A minibinder for a NUDIX hydrolase, one variant at a time

The target is the NUDIX hydrolase from Halosimplex.

Target sequence: MTDEETRADRKERYHRVLRTVALNTGGAQHPGCRPYQIRLILCAHANLPVDGVERSVRAAVENDDLYRWTDGEGRERLTLATKPDLRGVAVYWAERGDQQRLESANRAIREVREDTGLPGKR

Starting binder sequence: GELTVDPKNFKEKVEFIKEMRKLAKELGDEIVFSMKDENGDREVYIADKNGEFIDEDGKLKTIN

Modelled complex:
Amino acid sequence: MTDEETRADRKERYHRVLRTVALNTGGAQHPGCRPYQIRLILCAHANLPVDGVERSVRAAVENDDLYRWTDGEGRERLTLATKPDLRGVAVYWAERGDQQRLESANRAIREVREDTGLPGKR
Amino acid sequence: GELTVDPKNFKEKVEFIKEMRKLAKELGDEIVFSMKDENGDREVYIADKNGEFIDEDGKLKTIN
């Protein structure tokens, strides 16, 4: 059973990716989602195709709707590109005294697009 | 400009805070920064676009 993916299906999957990241981010203690967590939630629990989820994640990073970064333990993280969520990333690096990564996070905050319609957690 | 510093005394701490508050106002956006205290613990601050301190949730901090 293979159906051709519609534009509406792609749009819905894209929004579900963004919402999943937003709902699973909790400030500096949990400043972003692991890509594995996104796949687990959407593929194993919501039954979406893995390739599609991965395409939507890549597209979201390319569109600056998700901020991709590497945490202090060397693990990849994704954070919704909104000021509240990116503030958590900046606090994470400020706590660690990492000048370069803190500067990058502050810049990402300034570059947030207004009226994007991105889901906010709070 | 530096966003993480290790001030040697209270005067340097005050001057850095004033600098960061000014920077946030000049940029028209919040700035997250930190300073190491005398015990080696890192203190994190967030100045909003008006130079006022806010917490992680974006709420103005109570003064004193």

Every structure, contact and verdict on binding in this talk was computed, and none was measured at the bench.

The first variant carried L3N. L3 sat in the loop at the binder's start, where its backbone hydrogen-bonded to the target's Q99 and its side chain lay against the target's L102 and E103. With L3N in place, the binder plausibly bound the target far worse, by prediction, so the starting design remained the reference. N3 kept only L102, and the neighboring T4 lost its own backbone hydrogen bond to Q99. Asparagine is smaller and more polar than leucine, which probably suited L102 less well.

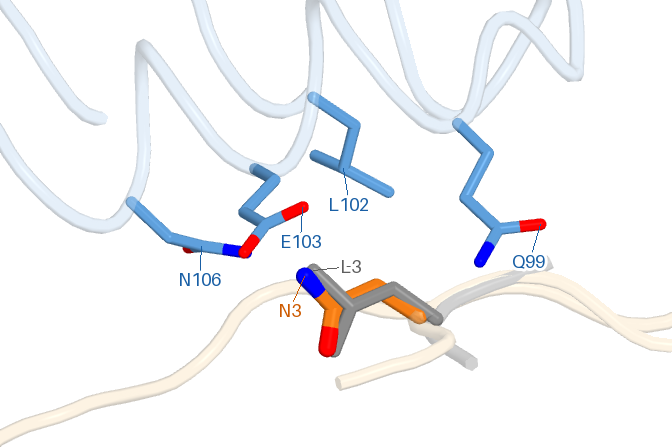
Close-up of L3N, with the old side chain in gray, the new one in orange and the target's Q99, L102, E103 and N106 in blue. Only one of the repeated predictions is pictured each time, with dashes for its possible hydrogen bonds; the text follows the consensus of the predictions, so the two can differ.

The second variant was P7V. P7 lay in the binder's first strand and had no steady contact with the target. With P7V, binding was predicted to improve, and V7 was carried forward. V7 touched nothing on the target either, but nearby L3 now reached N106, and T4 rested on Q99 while giving up its side-chain hydrogen bond there. Valine is generally more at home in a strand than proline, so the gain may have come through the binder's own shape.

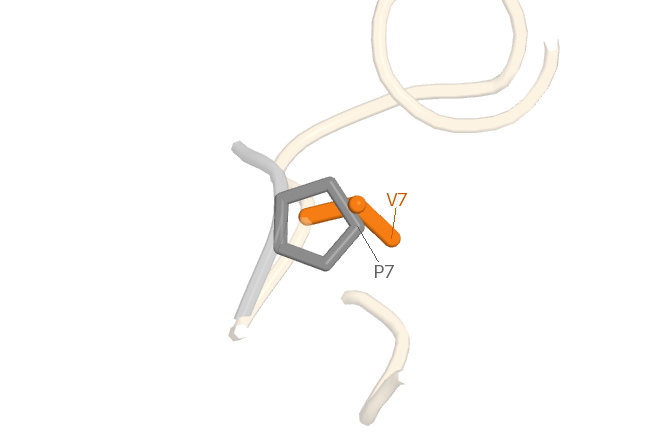
Close-up of P7V, where no target residue is close enough to be drawn.

The third variant returned to position 3 with L3Y. In the reference, L3 made its backbone hydrogen bond to Q99 and lay against L102, E103 and N106 of the target. With L3Y made, binding was likely to be better, according to the model, and Y3 joined the reference. Y3 kept those three neighbors and added a hydrogen bond to the target's R110, although the backbone bond to Q99 was absent from this model. Tyrosine offers both an aromatic ring and a polar hydroxyl, which probably suited this mixed patch.

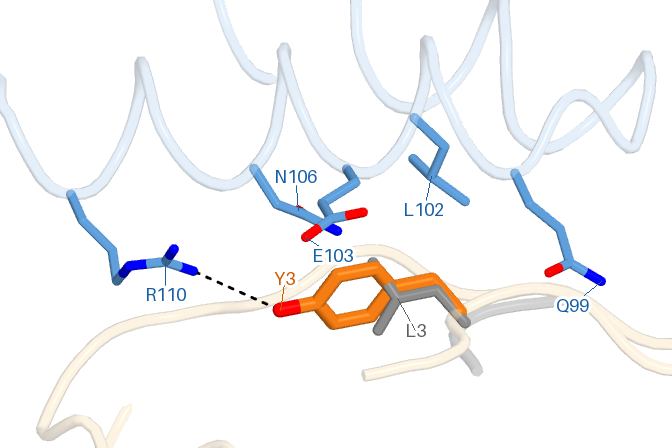
Close-up of L3Y with the target's Q99, L102, E103, N106 and R110.

The next variant paired M35I, in the second strand, with E38K, in the loop after it. Neither M35 nor E38 had a steady contact with the target. With M35I/E38K in place, the binder plausibly bound better, by prediction, and both mutations were kept. The new residues made no steady contact either; the one change at the interface was E2 settling against the target's Q99. The contacts don't explain the gain, and the pair can't be separated.

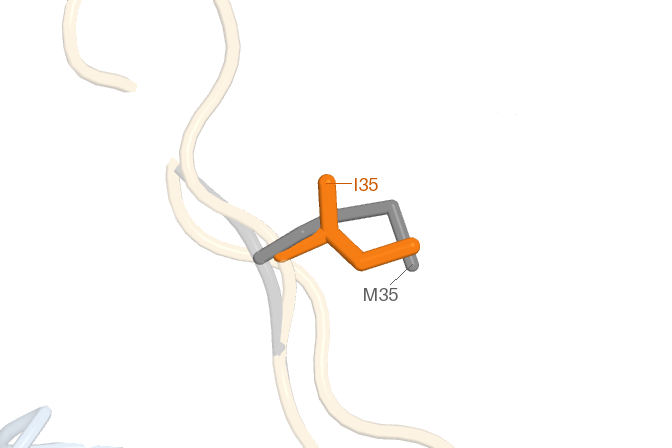
Close-up of M35I, where no target residue is close enough to be drawn.

Then came F33V. F33, in the second strand, sat at the very edge of contact with the target's A94 and L102. With F33V, binding was predicted to weaken, and the reference kept F33. V33 had the same marginal neighbors, but the binder's first residues shifted: E2 left Q99, Y3 lost the backbone bond to Q99 that the reference had regained, and T4 traded G97 for Q99. Valine is smaller than phenylalanine, and the missing bulk may have let that region move.

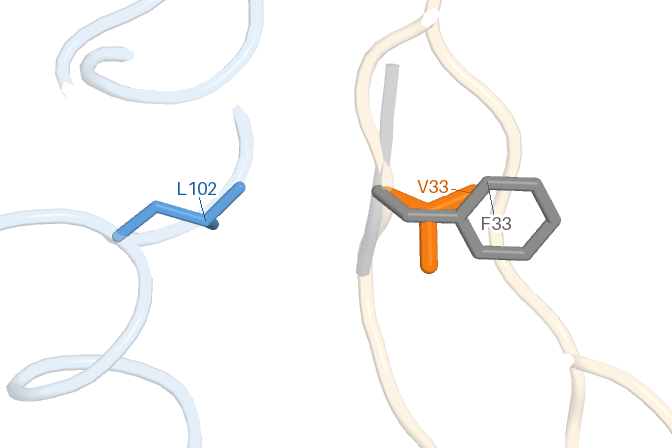
Close-up of F33V with the target's L102.

The following variant joined T4V/V32L/D55E. T4 lay against the target's G97 and held Q99 through its backbone. V32, in the second strand, nestled against A90, V91 and L102, with a backbone hydrogen bond to N106. D55, in a late loop, was only marginally near R87. With all three made, binding was likely to be far poorer, in the model's estimate, and the reference stood. The model could not place this variant reliably, so there were no new contacts to read. Leucine's extra bulk at 32 may have been a poor fit, but the three can't be told apart.

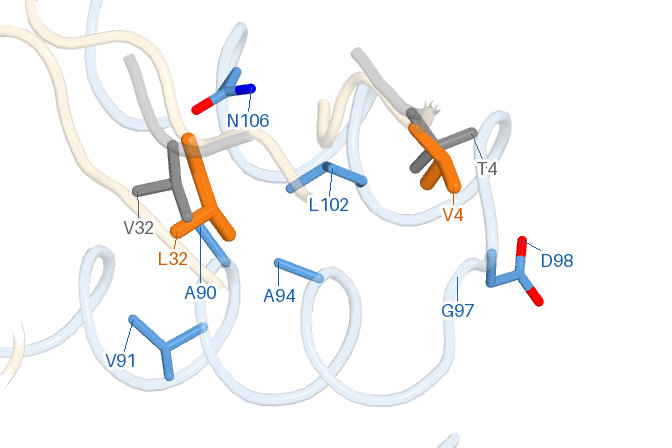
Close-up of T4V and V32L, laid onto the earlier design's pose, with the target's A90, V91, A94, G97, D98, L102 and N106.

Next, E2R/I31V. E2, in the opening loop, rested against the target's Q99, and I31, in the second strand, sat at the fringe of N106. With E2R/I31V in place, the binder plausibly bound about the same, by prediction, and the reference was left alone. R2 exchanged its side-chain contact with Q99 for a backbone hydrogen bond to the same residue, and V31 stayed at the fringe of N106. One contact replacing another may be why little changed.

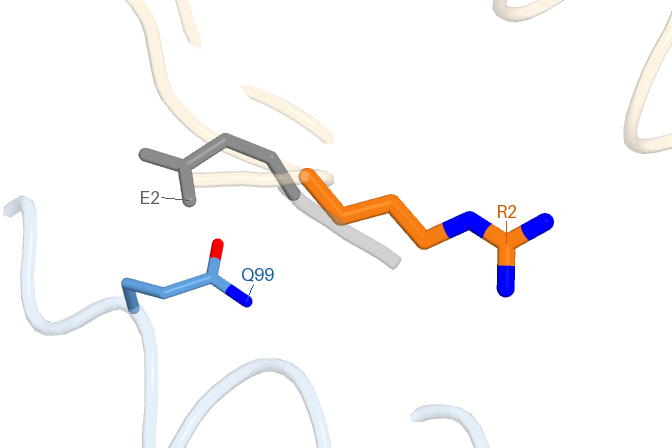
Close-up of E2R with the target's Q99.

The next variant combined E15D/K25I/I31V. E15 and K25 were on the binder's helix, with no steady contact to the target, and I31 was marginal to N106 as before. With these three, binding was predicted to improve, and all of them entered the reference. Yet the listed contacts were unchanged: D15 and I25 touched nothing on the target, and V31 stayed marginal. The interface offers no explanation, and no single mutation can claim the credit.

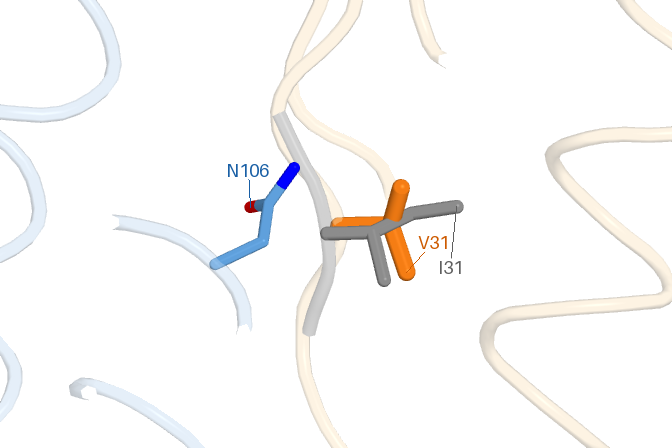
Close-up of I31V with the target's N106.

Then E30K, alone. E30, in the loop leading into the second strand, formed a salt bridge with the target's R87 and lay against I109. With E30K made, binding was likely to be far poorer, the model indicated, and E30 was retained. No reliable placement came out for the variant. The likely reason is charge: lysine is positive, as R87 is, so an attraction would have become a repulsion.

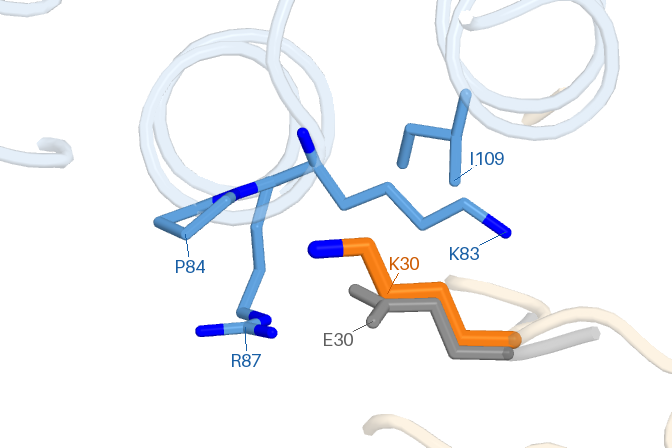
Close-up of E30K, laid onto the earlier design's pose, with the target's K83, P84, R87 and I109.

The following variant was G1S/T4I/T62I. G1 held the target's Q99 through its backbone, T4 did the same while resting on G97, and T62, near the binder's end, touched nothing steadily. With G1S/T4I/T62I in place, the binder plausibly bound far worse, by prediction, and the reference didn't change. S1 and I4 both kept their backbone bonds to Q99, and I4 spread over G97, D98, Q99 and L102, while the binder's R42 came away from G97. More contact at position 4 did not bring a better prediction, and the contacts alone don't say why.

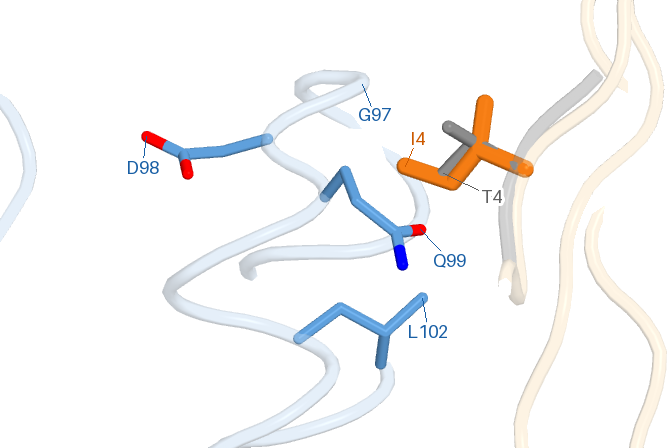
Close-up of T4I with the target's G97, D98, Q99 and L102.

Next, L27Q/V31H/V44W. L27, at the end of the helix, lay against the target's R110. V31 was marginal to N106, and V44, in the third strand, rested on V91, A94 and E95. With this trio, binding was predicted to weaken greatly, and none of it was adopted. Again there was no dependable placement. Tryptophan is far larger than valine and may not have fitted at 44, though the other two mutations could share the blame.

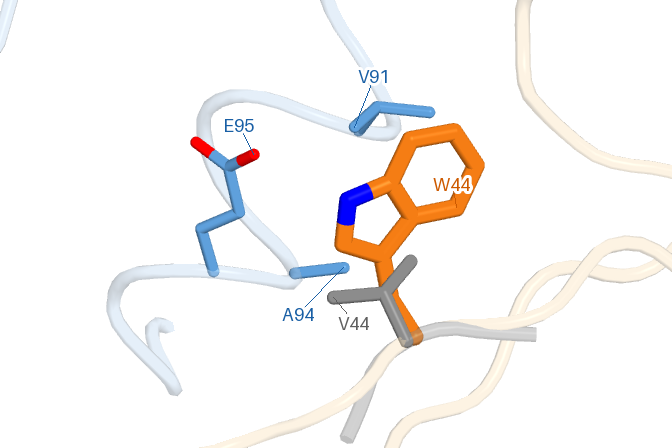
Close-up of V44W, laid onto the earlier design's pose, with the target's V91, A94 and E95.

Then D29P/V31L/E56D. D29, in the loop after the helix, formed a salt bridge with the target's K83 and lay against R110. V31 was marginal to N106. E56, in a late loop, held R87 through its backbone and rested on V91, with its negative charge close to that of E95. With the three made, binding was likely to be far poorer, by the model's reckoning, and the reference stayed. P29 touched K83 and I109 without the salt bridge, L31 reached N106, D56 kept R87 but lost V91, and Y3 lost N106. Proline has no charge to offer K83, which probably hurt, though it can't be isolated here.

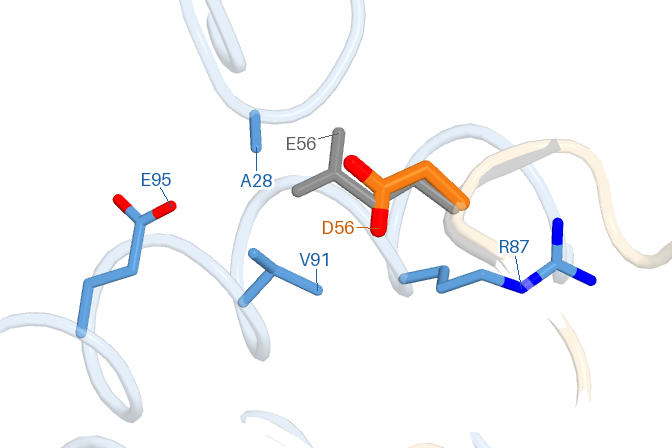
Close-up of E56D with the target's A28, R87, V91 and E95.

The next variant was D29E/V32A/S34P. D29 paired with K83 and touched R110, and V32 filled its place against A90, V91 and L102, with its backbone bonded to N106. S34, in the same strand, hydrogen-bonded through its side chain to the backbone of the target's A94. With D29E/V32A/S34P in place, the binder plausibly bound far worse, by prediction, and the reference held. The model found no trustworthy placement. Proline lacks the hydroxyl that S34 used, a likely contributor among the three.

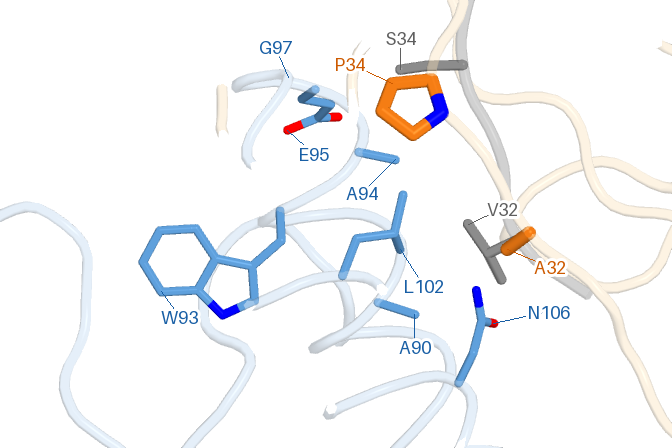
Close-up of V32A and S34P, laid onto the earlier design's pose, with the target's A90, W93, A94, E95, G97, L102 and N106.

Then I46M. I46, in the third strand, lay against the target's R87 and V91. With I46M, binding was predicted to weaken, and I46 stayed. M46 touched the same two residues, so the contacts don't account for the loss. Methionine is more flexible than isoleucine, which may have mattered.

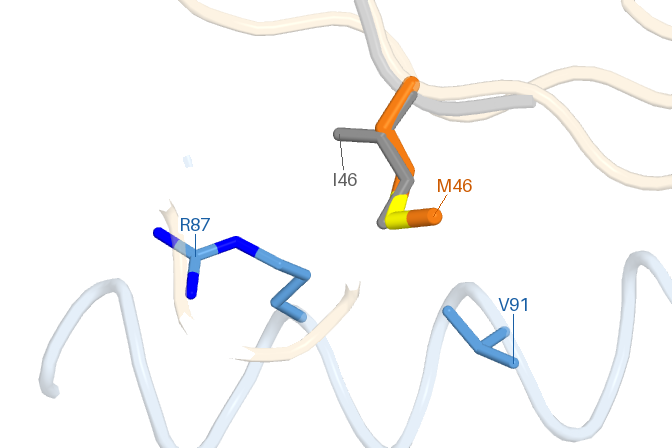
Close-up of I46M with the target's R87 and V91.

Next, F33Y. F33 was still at the edge of contact with A94 and L102. With F33Y made, binding was likely to be poorer, the model suggested, and the phenylalanine remained. Y33 had the same marginal neighbors. Tyrosine keeps the ring but adds a polar hydroxyl, which may have been unwelcome beside these nonpolar residues.

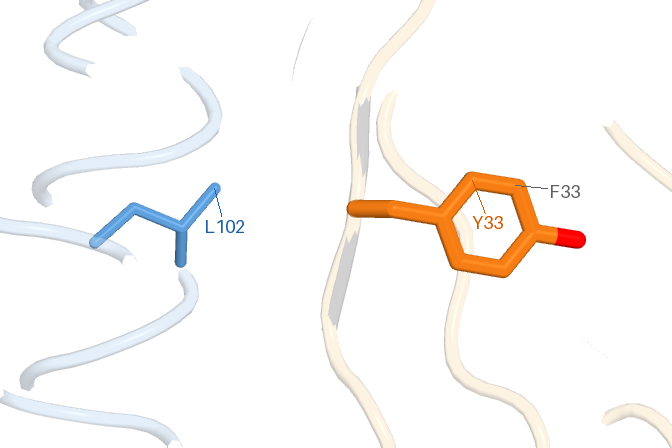
Close-up of F33Y with the target's L102.

The following variant was D29E/D57E. D29 had its salt bridge to K83 and its contact with R110, while D57, in a late loop, was marginal to R87. With D29E/D57E in place, the binder plausibly bound worse, by prediction, and neither mutation was taken. E29 kept R110 but lost the salt bridge, and E57 came marginally near P84 as well as R87. E56 now leaned on R87, while Y3 left N106 and L27 left R110. The lost charge pairing probably contributed, although the two mutations came together.

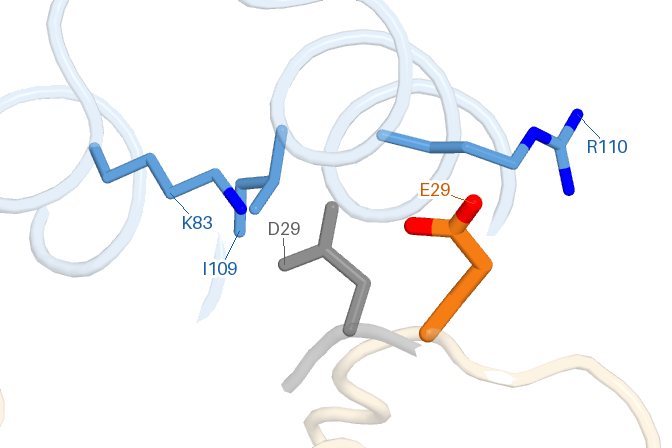
Close-up of D29E, from the variant with D57E, with the target's K83, I109 and R110.

Then L27Q by itself. L27 rested on the target's R110. With L27Q, binding was predicted to weaken, and the leucine was kept. Q27 still touched R110, so a nonpolar side chain may simply have suited this spot better than a polar one. The loss was smaller than when L27Q came with V31H and V44W, so those partners, or the combination, probably did much of the damage there.

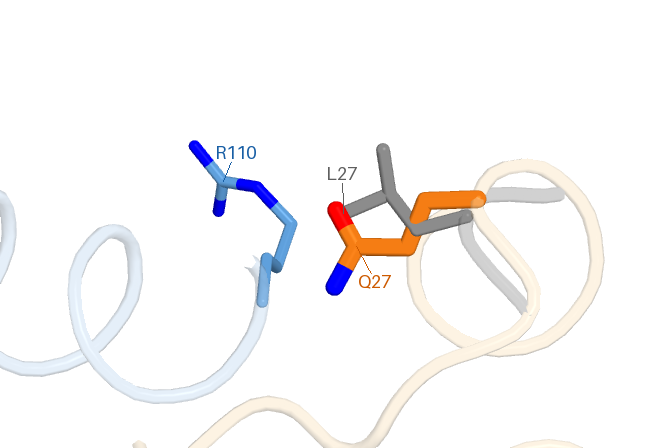
Close-up of L27Q with the target's R110.

Next, D29E by itself. D29 held K83 in a salt bridge and lay against R110. With D29E made, binding was likely to be poorer, in the model's view, and the reference kept D29. E29 retained both interactions and also touched I109, so the contacts don't explain the loss. Glutamate carries the same charge on a longer side chain, and that extra length may have cost something.

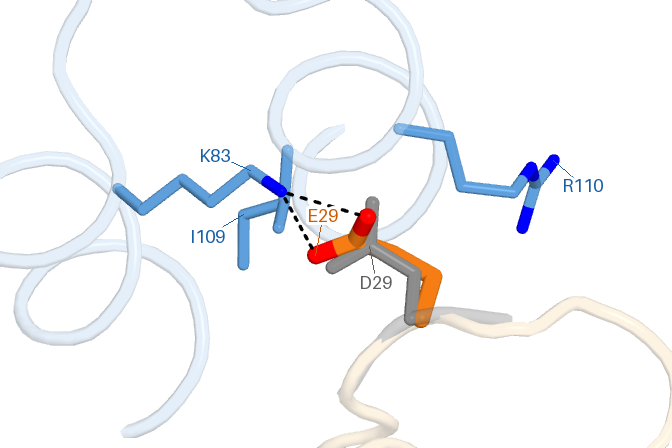
Close-up of D29E, made alone, with the target's K83, I109 and R110.

Then E30V/F33V. E30 had its salt bridge with R87 and its contact with I109, and F33 was marginal to A94 and L102. With E30V/F33V in place, the binder plausibly bound far worse, by prediction, and the reference was unchanged. The placement was unreliable once more. F33V alone had cost less, so losing the negative charge opposite R87 probably added to the harm.

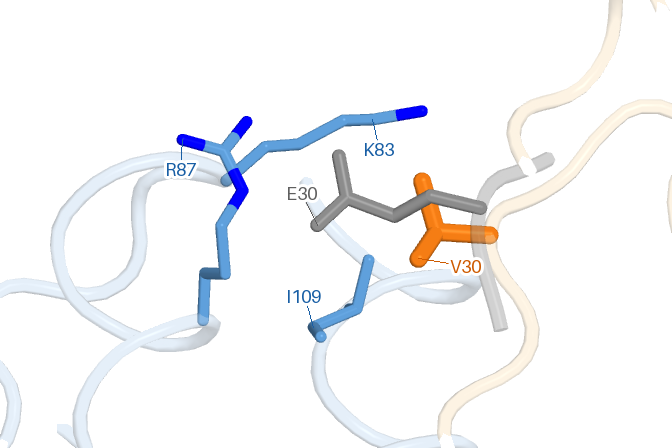
Close-up of E30V, laid onto the earlier design's pose, with the target's K83, R87 and I109.

That left the reference as the best design overall. It carried L3Y, P7V, E15D, K25I, I31V, M35I and E38K, and was predicted to bind far better than the starting binder.

Final binder sequence: GEYTVDVKNFKEKVDFIKEMRKLAIELGDEVVFSIKDKNGDREVYIADKNGEFIDEDGKLKTIN

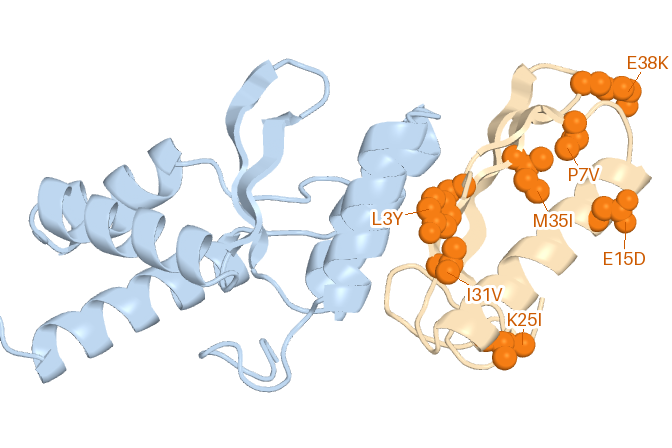
The whole final complex, with the target in pale blue, the binder in pale orange and the side chains that differ from the start as orange spheres.

So what does this target want from a binder? At position 3 the predictions favored tyrosine, which can lie against L102, E103 and N106 and hydrogen-bond to R110; asparagine did badly. At 30 they favored a negative charge facing R87, and lysine there was to be avoided. At 29 they favored aspartate, paired with K83, over the longer glutamate. Leucine at 27, phenylalanine at 33 and isoleucine at 46 each did better than the single replacements tried, so nonpolar side chains look right in those places.

Other positions carry more doubt, because their mutations were only tried in company. The predictions favored keeping threonine at 4, a compact valine at 32 and 44, serine at 34 for its bond to A94, and glutamate at 56. R42, against E95 and G97, was never changed, so its importance is untested.

Two cautions remain. Wider contact was no guarantee of a better prediction, as T4I showed in its group. And residues away from the target still mattered: P7V helped without touching it, so the binder's own framework deserves attention too.